The surface covered by the binder was a patch of strands and adjoining loops on a Hint domain-containing protein from Mycobacteriaceae, with aromatic side chains set among polar and charged ones. The binder was a nanobody, numbered here sequentially along its chain. Every structure and outcome below came from a model's prediction rather than an experiment.

Target sequence: MAAESLTTPLTQHVPCAGQSFGPDTLVLMANGTKRPIAELKVGDRVWSVDPETGRTSGQPVEAVLVNHDTDLLDLTITNAADVTSVVHTTAKHPFYSTARAQTEPSEVSELAATTGGAIRPGAEWVDAKDLRPGDRLTTPFRDSVAQVAGSTSVFGTADMWDLTVANTHAFFVATVTAAVLVHNCPTQ

Starting nanobody: QVQLVETGGGLVQPGGSLRLSCAASGFTFSKSIMGWARQVPGKGLEWVSYILVDDLGLYQDSVKGRFTISRDNAKSTVYLQMNSLKPEDTAVYYCATLVDNEEKGTLEESWGQGTQVTVSS

## Step 1: Position 58

Leu58 in the binder's CDR2 was changed to Val. The starting design, which served as the first baseline, could not be placed reliably on the target, so the leucine had no known partners. Given this change, the model expected weaker binding. The variant was also unplaced, leaving no contacts to explain the loss.

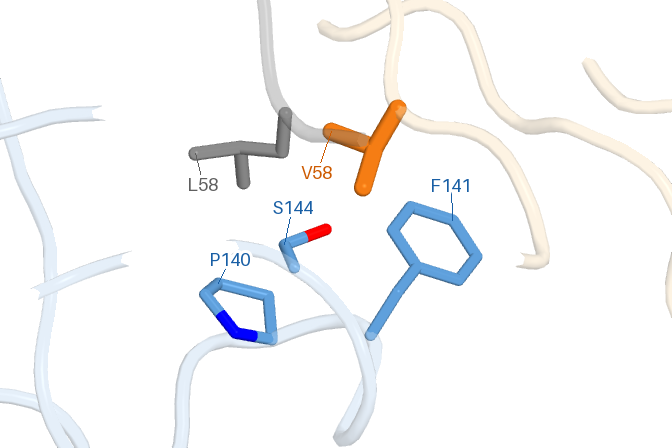
Leu58 to Val near target Pro140, Phe141 and Ser144, with the old side chain gray, the new one orange and the target's residues blue. Throughout, dashed lines are the polar contacts of just the one model drawn; some don't hold up in repeat predictions, and the text doesn't count them.

## Step 2: Positions 52 and 106

Leu52 to Asp in CDR2 was paired with Thr106 to Ser in CDR3, neither old residue having defined contacts. Here the pair lowered predicted binding. The docking stayed uncertain, and neither change could be singled out.

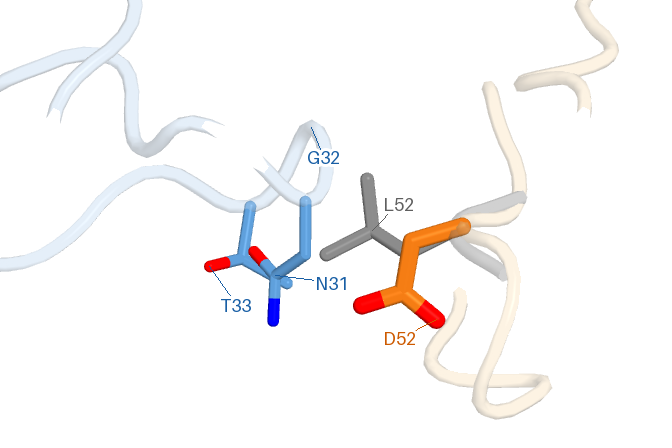
Leu52 to Asp near target Asn31, Gly32 and Thr33, with the old binder laid onto the new pose.

## Step 3: Positions 59 and 100

Tyr59 to Arg in CDR2 and Asp100 to Thr in CDR3 were tried on the same unplaced baseline. In the model, they appeared to compromise binding. Together they made the binder more positive, but no dependable complex emerged to show whether that mattered.

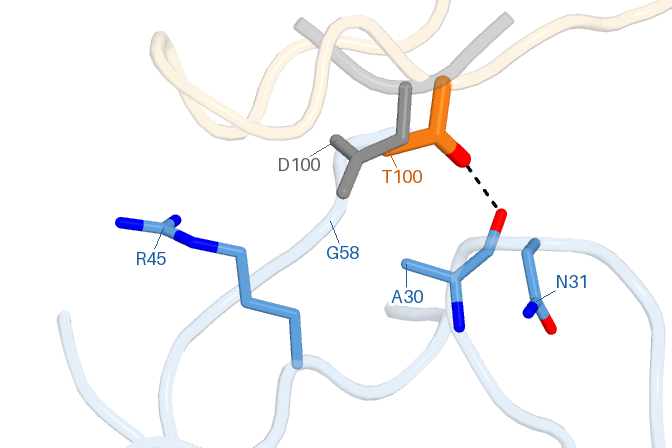
Asp100 to Thr near target Ala30, Asn31, Arg45 and Gly58.

## Step 4: Positions 50 and 100

Tyr50 to Ser removed a ring from CDR2, while Asp100 to Trp added one to CDR3. Neither position had established partners. The prediction was for reduced binding, again without a trustworthy structure to interpret.

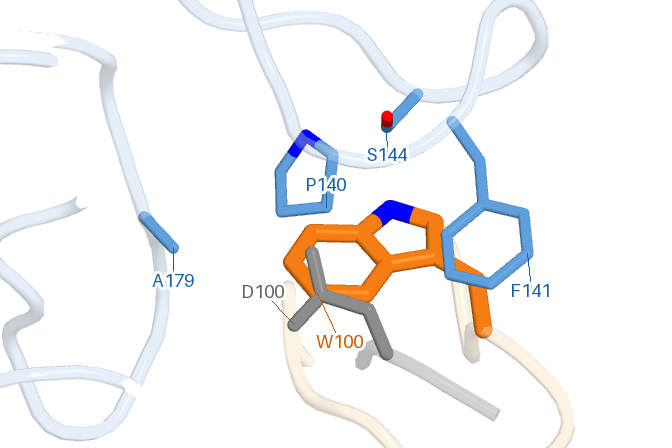
Asp100 to Trp near target Pro140, Phe141 and Ser144, with the old binder laid onto the new pose.

## Step 5: Position 105

Gly105 in CDR3, also without known contacts, was changed to Gln. Against the baseline, the variant was predicted to bind better, and it was carried forward. The nanobody now had a credible position, although Gln105 only grazed target Ser57 and Asn167. Such light contact explained little; replacing a flexible glycine may instead have steadied this version of the loop.

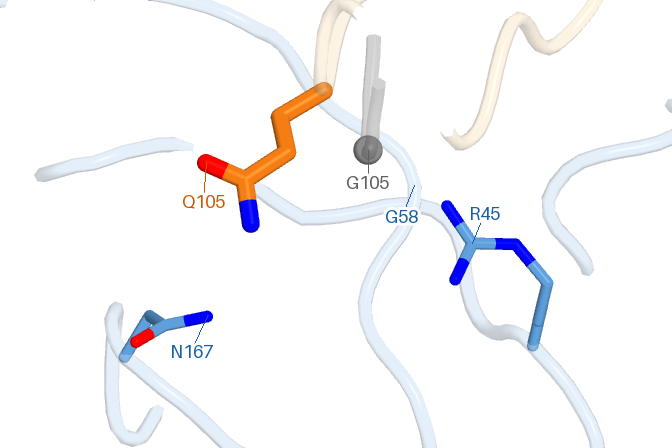
Gly105 to Gln near target Arg45, Gly58 and Asn167.

## Step 6: Position 106

The binder's Thr106, which brushed target Thr56 and Ser57, was changed to Tyr. With this change, the model expected diminished binding. The placement became unreliable again, perhaps because the ring had no room as the binder then sat.

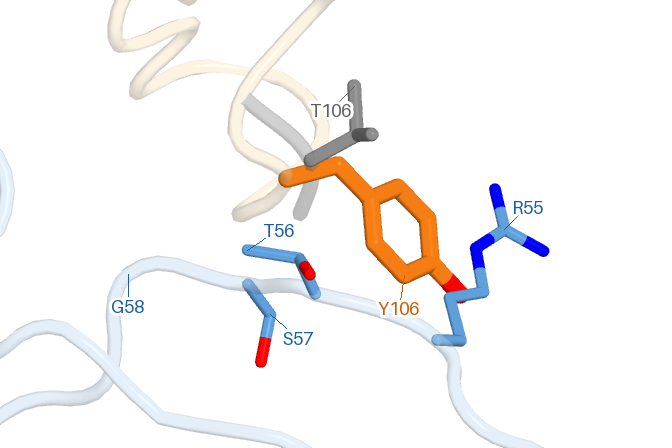
Thr106 to Tyr beside the target strand from Arg55 to Gly58.

## Step 7: Position 33

Ile33 in CDR1 rested against target Asn31, Gly32 and Trp47, and was changed to Leu. This lowered predicted binding, and the docking was lost. Leucine is the same size but branches farther from the backbone, so the fit in this baseline may have been sensitive to shape.

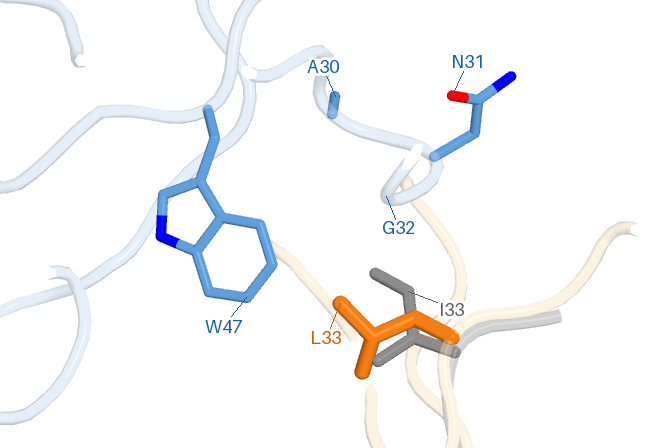
Ile33 to Leu near target Ala30, Asn31, Gly32 and Trp47.

## Step 8: Positions 58 and 106

Leu58 to Phe was combined with Thr106 to Ile. The leucine had leaned on target Pro140, and the threonine had skimmed target Thr56 and Ser57. The pair appeared to boost binding in the model and joined the baseline.

The nanobody shifted on the surface. Ile106 lay against target Gln59, while Phe58 found no consistent partner. The binder's Leu52, Leu98 and Leu107 picked up target Gly32, Ser57 and Arg45, respectively. In exchange, its Val53 left target Gly32 and Thr33, and its Asp54 gave up a salt bridge to target Lys34. The gain probably reflected this reseating, and could not be assigned to either change alone.

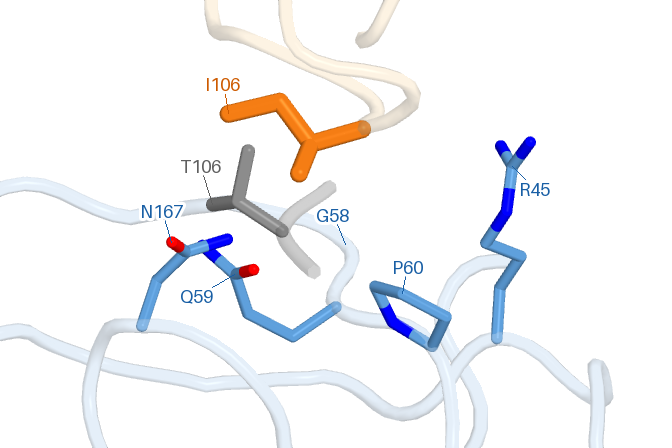
Thr106 to Ile near target Arg45, Gln59 and Asn167, with the old binder laid onto the new pose.

## Step 9: Positions 52 and 106

Leu52 to Gly and Ile106 to Tyr came next, replacing side chains that touched target Gly32 and Gln59, respectively. The prediction was for greatly enhanced binding, and both were kept.

Tyr106 lay against target Gln59 and Asn167, a reasonable setting for a ring with a polar tip. Gly52 made only glancing contact with target Asn31 and Gly32, but its neighbor Val53 gained a backbone-to-backbone hydrogen bond with Asn31. The binder's Asp54 also settled against target Thr33, and its Leu45 formed a backbone hydrogen bond to target Arg142.

Removing the leucine may have let CDR2 approach more closely, though the two changes were not separated. Tyrosine at 106 had been unfavorable in step 6, so its value seemed to depend on the pose or the accompanying changes.

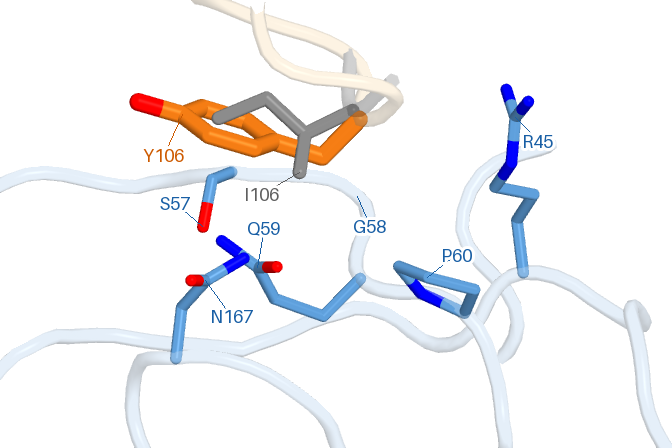
Ile106 to Tyr near target Gly58, Gln59, Pro60 and Asn167.

## Step 10: Positions 53 and 100

Val53 to Thr was paired with Asp100 to Phe. The valine touched target Asn31 and bonded to its backbone, while the aspartate just reached target Arg45. Relative to the baseline, predicted binding was far worse, with no reliable complex. Threonine closely matches valine in shape, so the likelier cause was swapping an acid near an arginine for a bulky ring, though this step could not establish that.

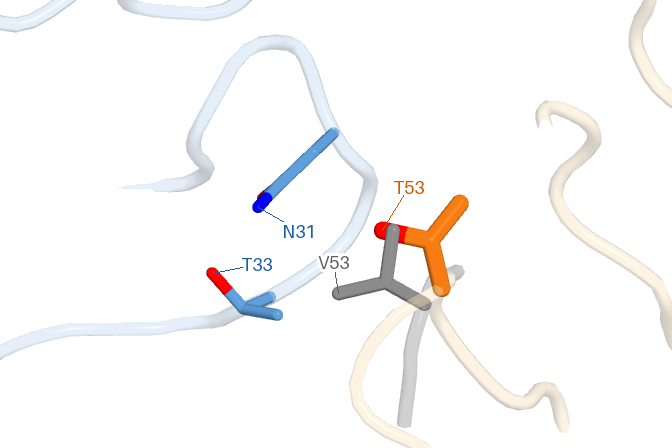
Val53 to Thr near target Asn31 and Thr33.

## Step 11: Position 33

Ile33 to Leu was tried again, with the isoleucine now against target Ala30, Asn31, Gly32 and Trp47. Given this change, the model expected improved binding, and Leu33 entered the baseline. It retained target Asn31 and Trp47 but let go of Ala30 and Gly32, so added contact was not the explanation. The binder had shifted since step 7, and leucine's shape may have suited the new seating better.

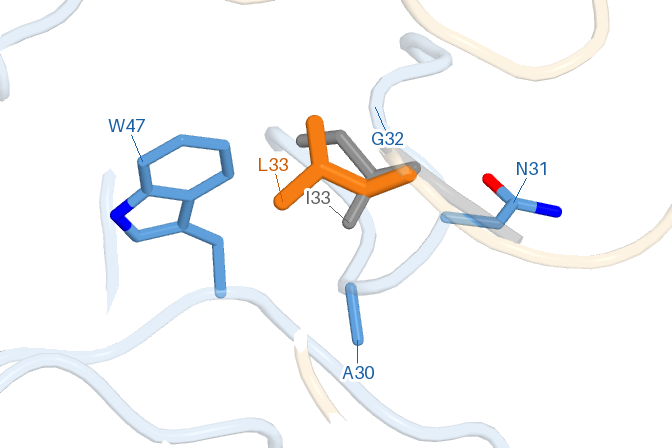
Ile33 to Leu in the later baseline, near target Ala30, Asn31, Gly32 and Trp47.

## Step 12: Positions 98 and 107

Leu98 to Lys and Leu107 to Asn both altered CDR3. Leu98 had nestled against target Ala30, Thr56 and Ser57. Leu107 had lain against target Arg45 and Gly58, with a backbone-to-backbone hydrogen bond to the glycine. Here predicted binding fell sharply, and the binder could no longer be placed. Putting charged and polar groups into close nonpolar contacts was probably costly, but their shares of the loss were unresolved.

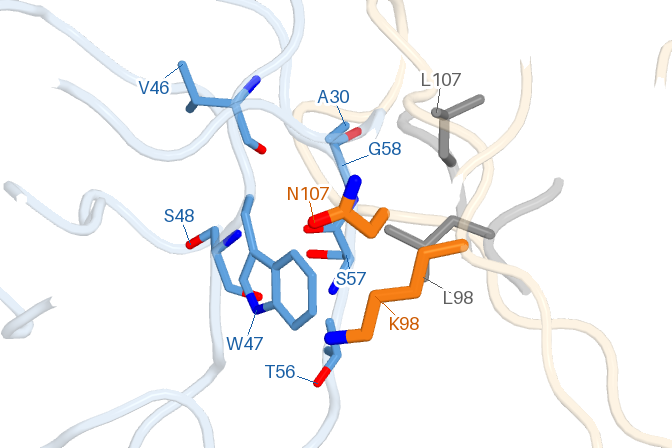
Leu107 to Asn and Leu98 to Lys near target Ala30, Trp47, Thr56, Ser57 and Gly58, with the variant laid onto the earlier design's pose.

## Step 13: Position 98

Leu98 alone was changed to Tyr, at the same site against target Ala30, Thr56 and Ser57. In the model, this appeared to compromise binding severely, and the docking again became uncertain. Taken with the lysine variant, it suggested a snug site for a medium aliphatic side chain, with little room for anything longer or more polar.

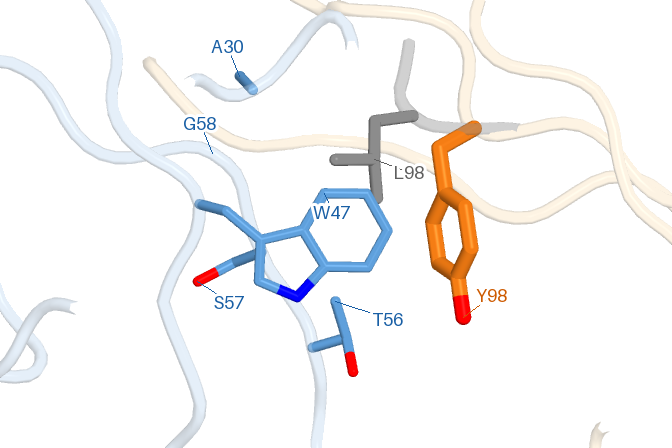
Leu98 to Tyr near target Ala30, Trp47, Thr56 and Ser57.

## Step 14: Positions 53 and 109

Val53 to Thr was combined with Glu109 to Asn in CDR3. The valine still engaged target Asn31. The glutamate lay along target Arg55 and Thr56, hydrogen bonding to both the side chain and backbone of Thr56. The prediction was for essentially unchanged binding, and the baseline stayed as it was.

Thr53 preserved the contact and backbone bond with target Asn31, which pointed further toward Phe100 as the problem in step 10. Asn109 merely brushed target Thr56. The glutamate's hydrogen bonds therefore seemed dispensable, unless Thr53 offset their loss.

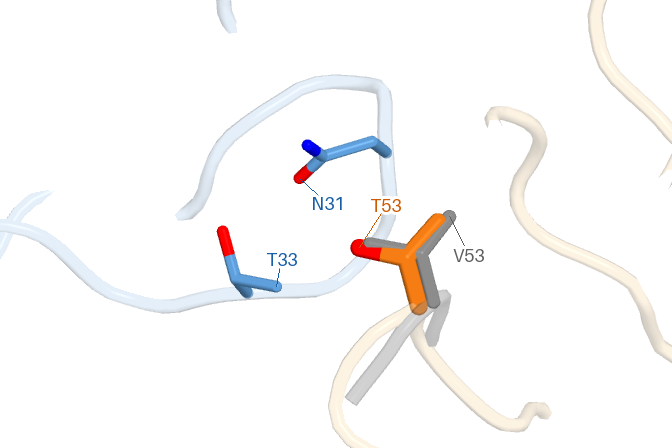
Val53 to Thr in the later baseline, near target Asn31 and Thr33.

## Step 15: Position 105

The binder's Gln105, in faint contact with target Arg45 and Pro60, was returned to Gly. The variant was predicted to bind about as well as the baseline, which kept its glutamine. Gly105 made the same faint contacts. Whatever glutamine had supplied in step 5, the later changes had apparently made it unnecessary.

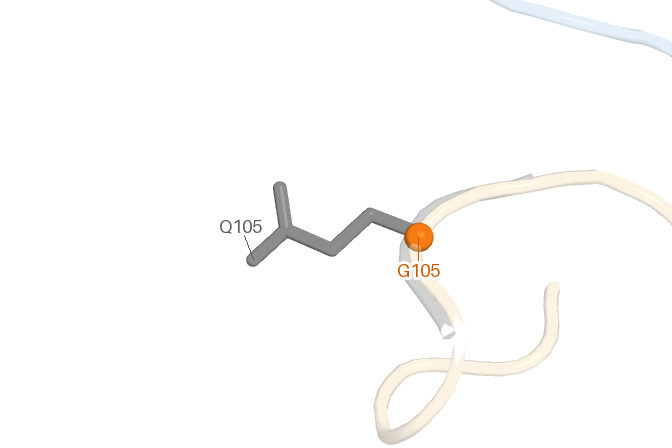
Gln105 to Gly, with no target residue close enough to be drawn.

## What this target wants from a binder

The best design was the one from step 11, carrying Ile33 to Leu, Leu52 to Gly, Leu58 to Phe, Gly105 to Gln and Thr106 to Tyr. It had a confidently modelled interface and was predicted to bind far better than the start.

Final nanobody: QVQLVETGGGLVQPGGSLRLSCAASGFTFSKSLMGWARQVPGKGLEWVSYIGVDDLGFYQDSVKGRFTISRDNAKSTVYLQMNSLKPEDTAVYYCATLVDNEEKQYLEESWGQGTQVTVSS

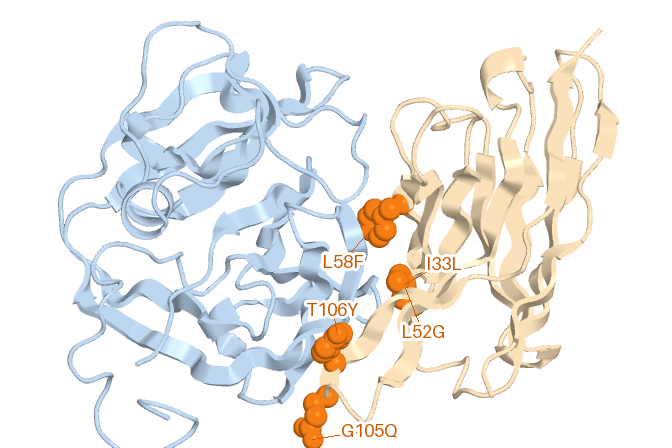
The final complex, with the target pale blue, the binder pale orange and the side chains that differ from the start as orange spheres.

In CDR3, the predictions favored leucines at 98 and 107, set against the target strand around Thr56 to Gly58. They also favored keeping Asp100, which formed a salt bridge to target Arg45 in the final model, and, in the later pose, Tyr106 against target Gln59 and Asn167. Positions 105 and 109 seemed more forgiving.

Around the target's Asn31 loop, the favored arrangement was Leu33 reaching target Trp47, a glycine at 52, and valine or threonine at 53 bonding through its backbone. Target Phe141 was met by the binder's Trp47, Tyr50, Phe58 and Gln60, suggesting a preference for aromatic partners, while binder Asp61 hydrogen bonded to target Ser144 and Val145. These contacts were not tested individually in the final pose, nor was the possible repulsion between binder Glu46 and target Asp143.

The predictions argued against a large ring at 98, probably against one at 100, and against making the CDR3 leucines charged or polar. They favored Leu33 and Tyr106 only once the binder had been reseated, so those choices belonged to the pose as much as to the position.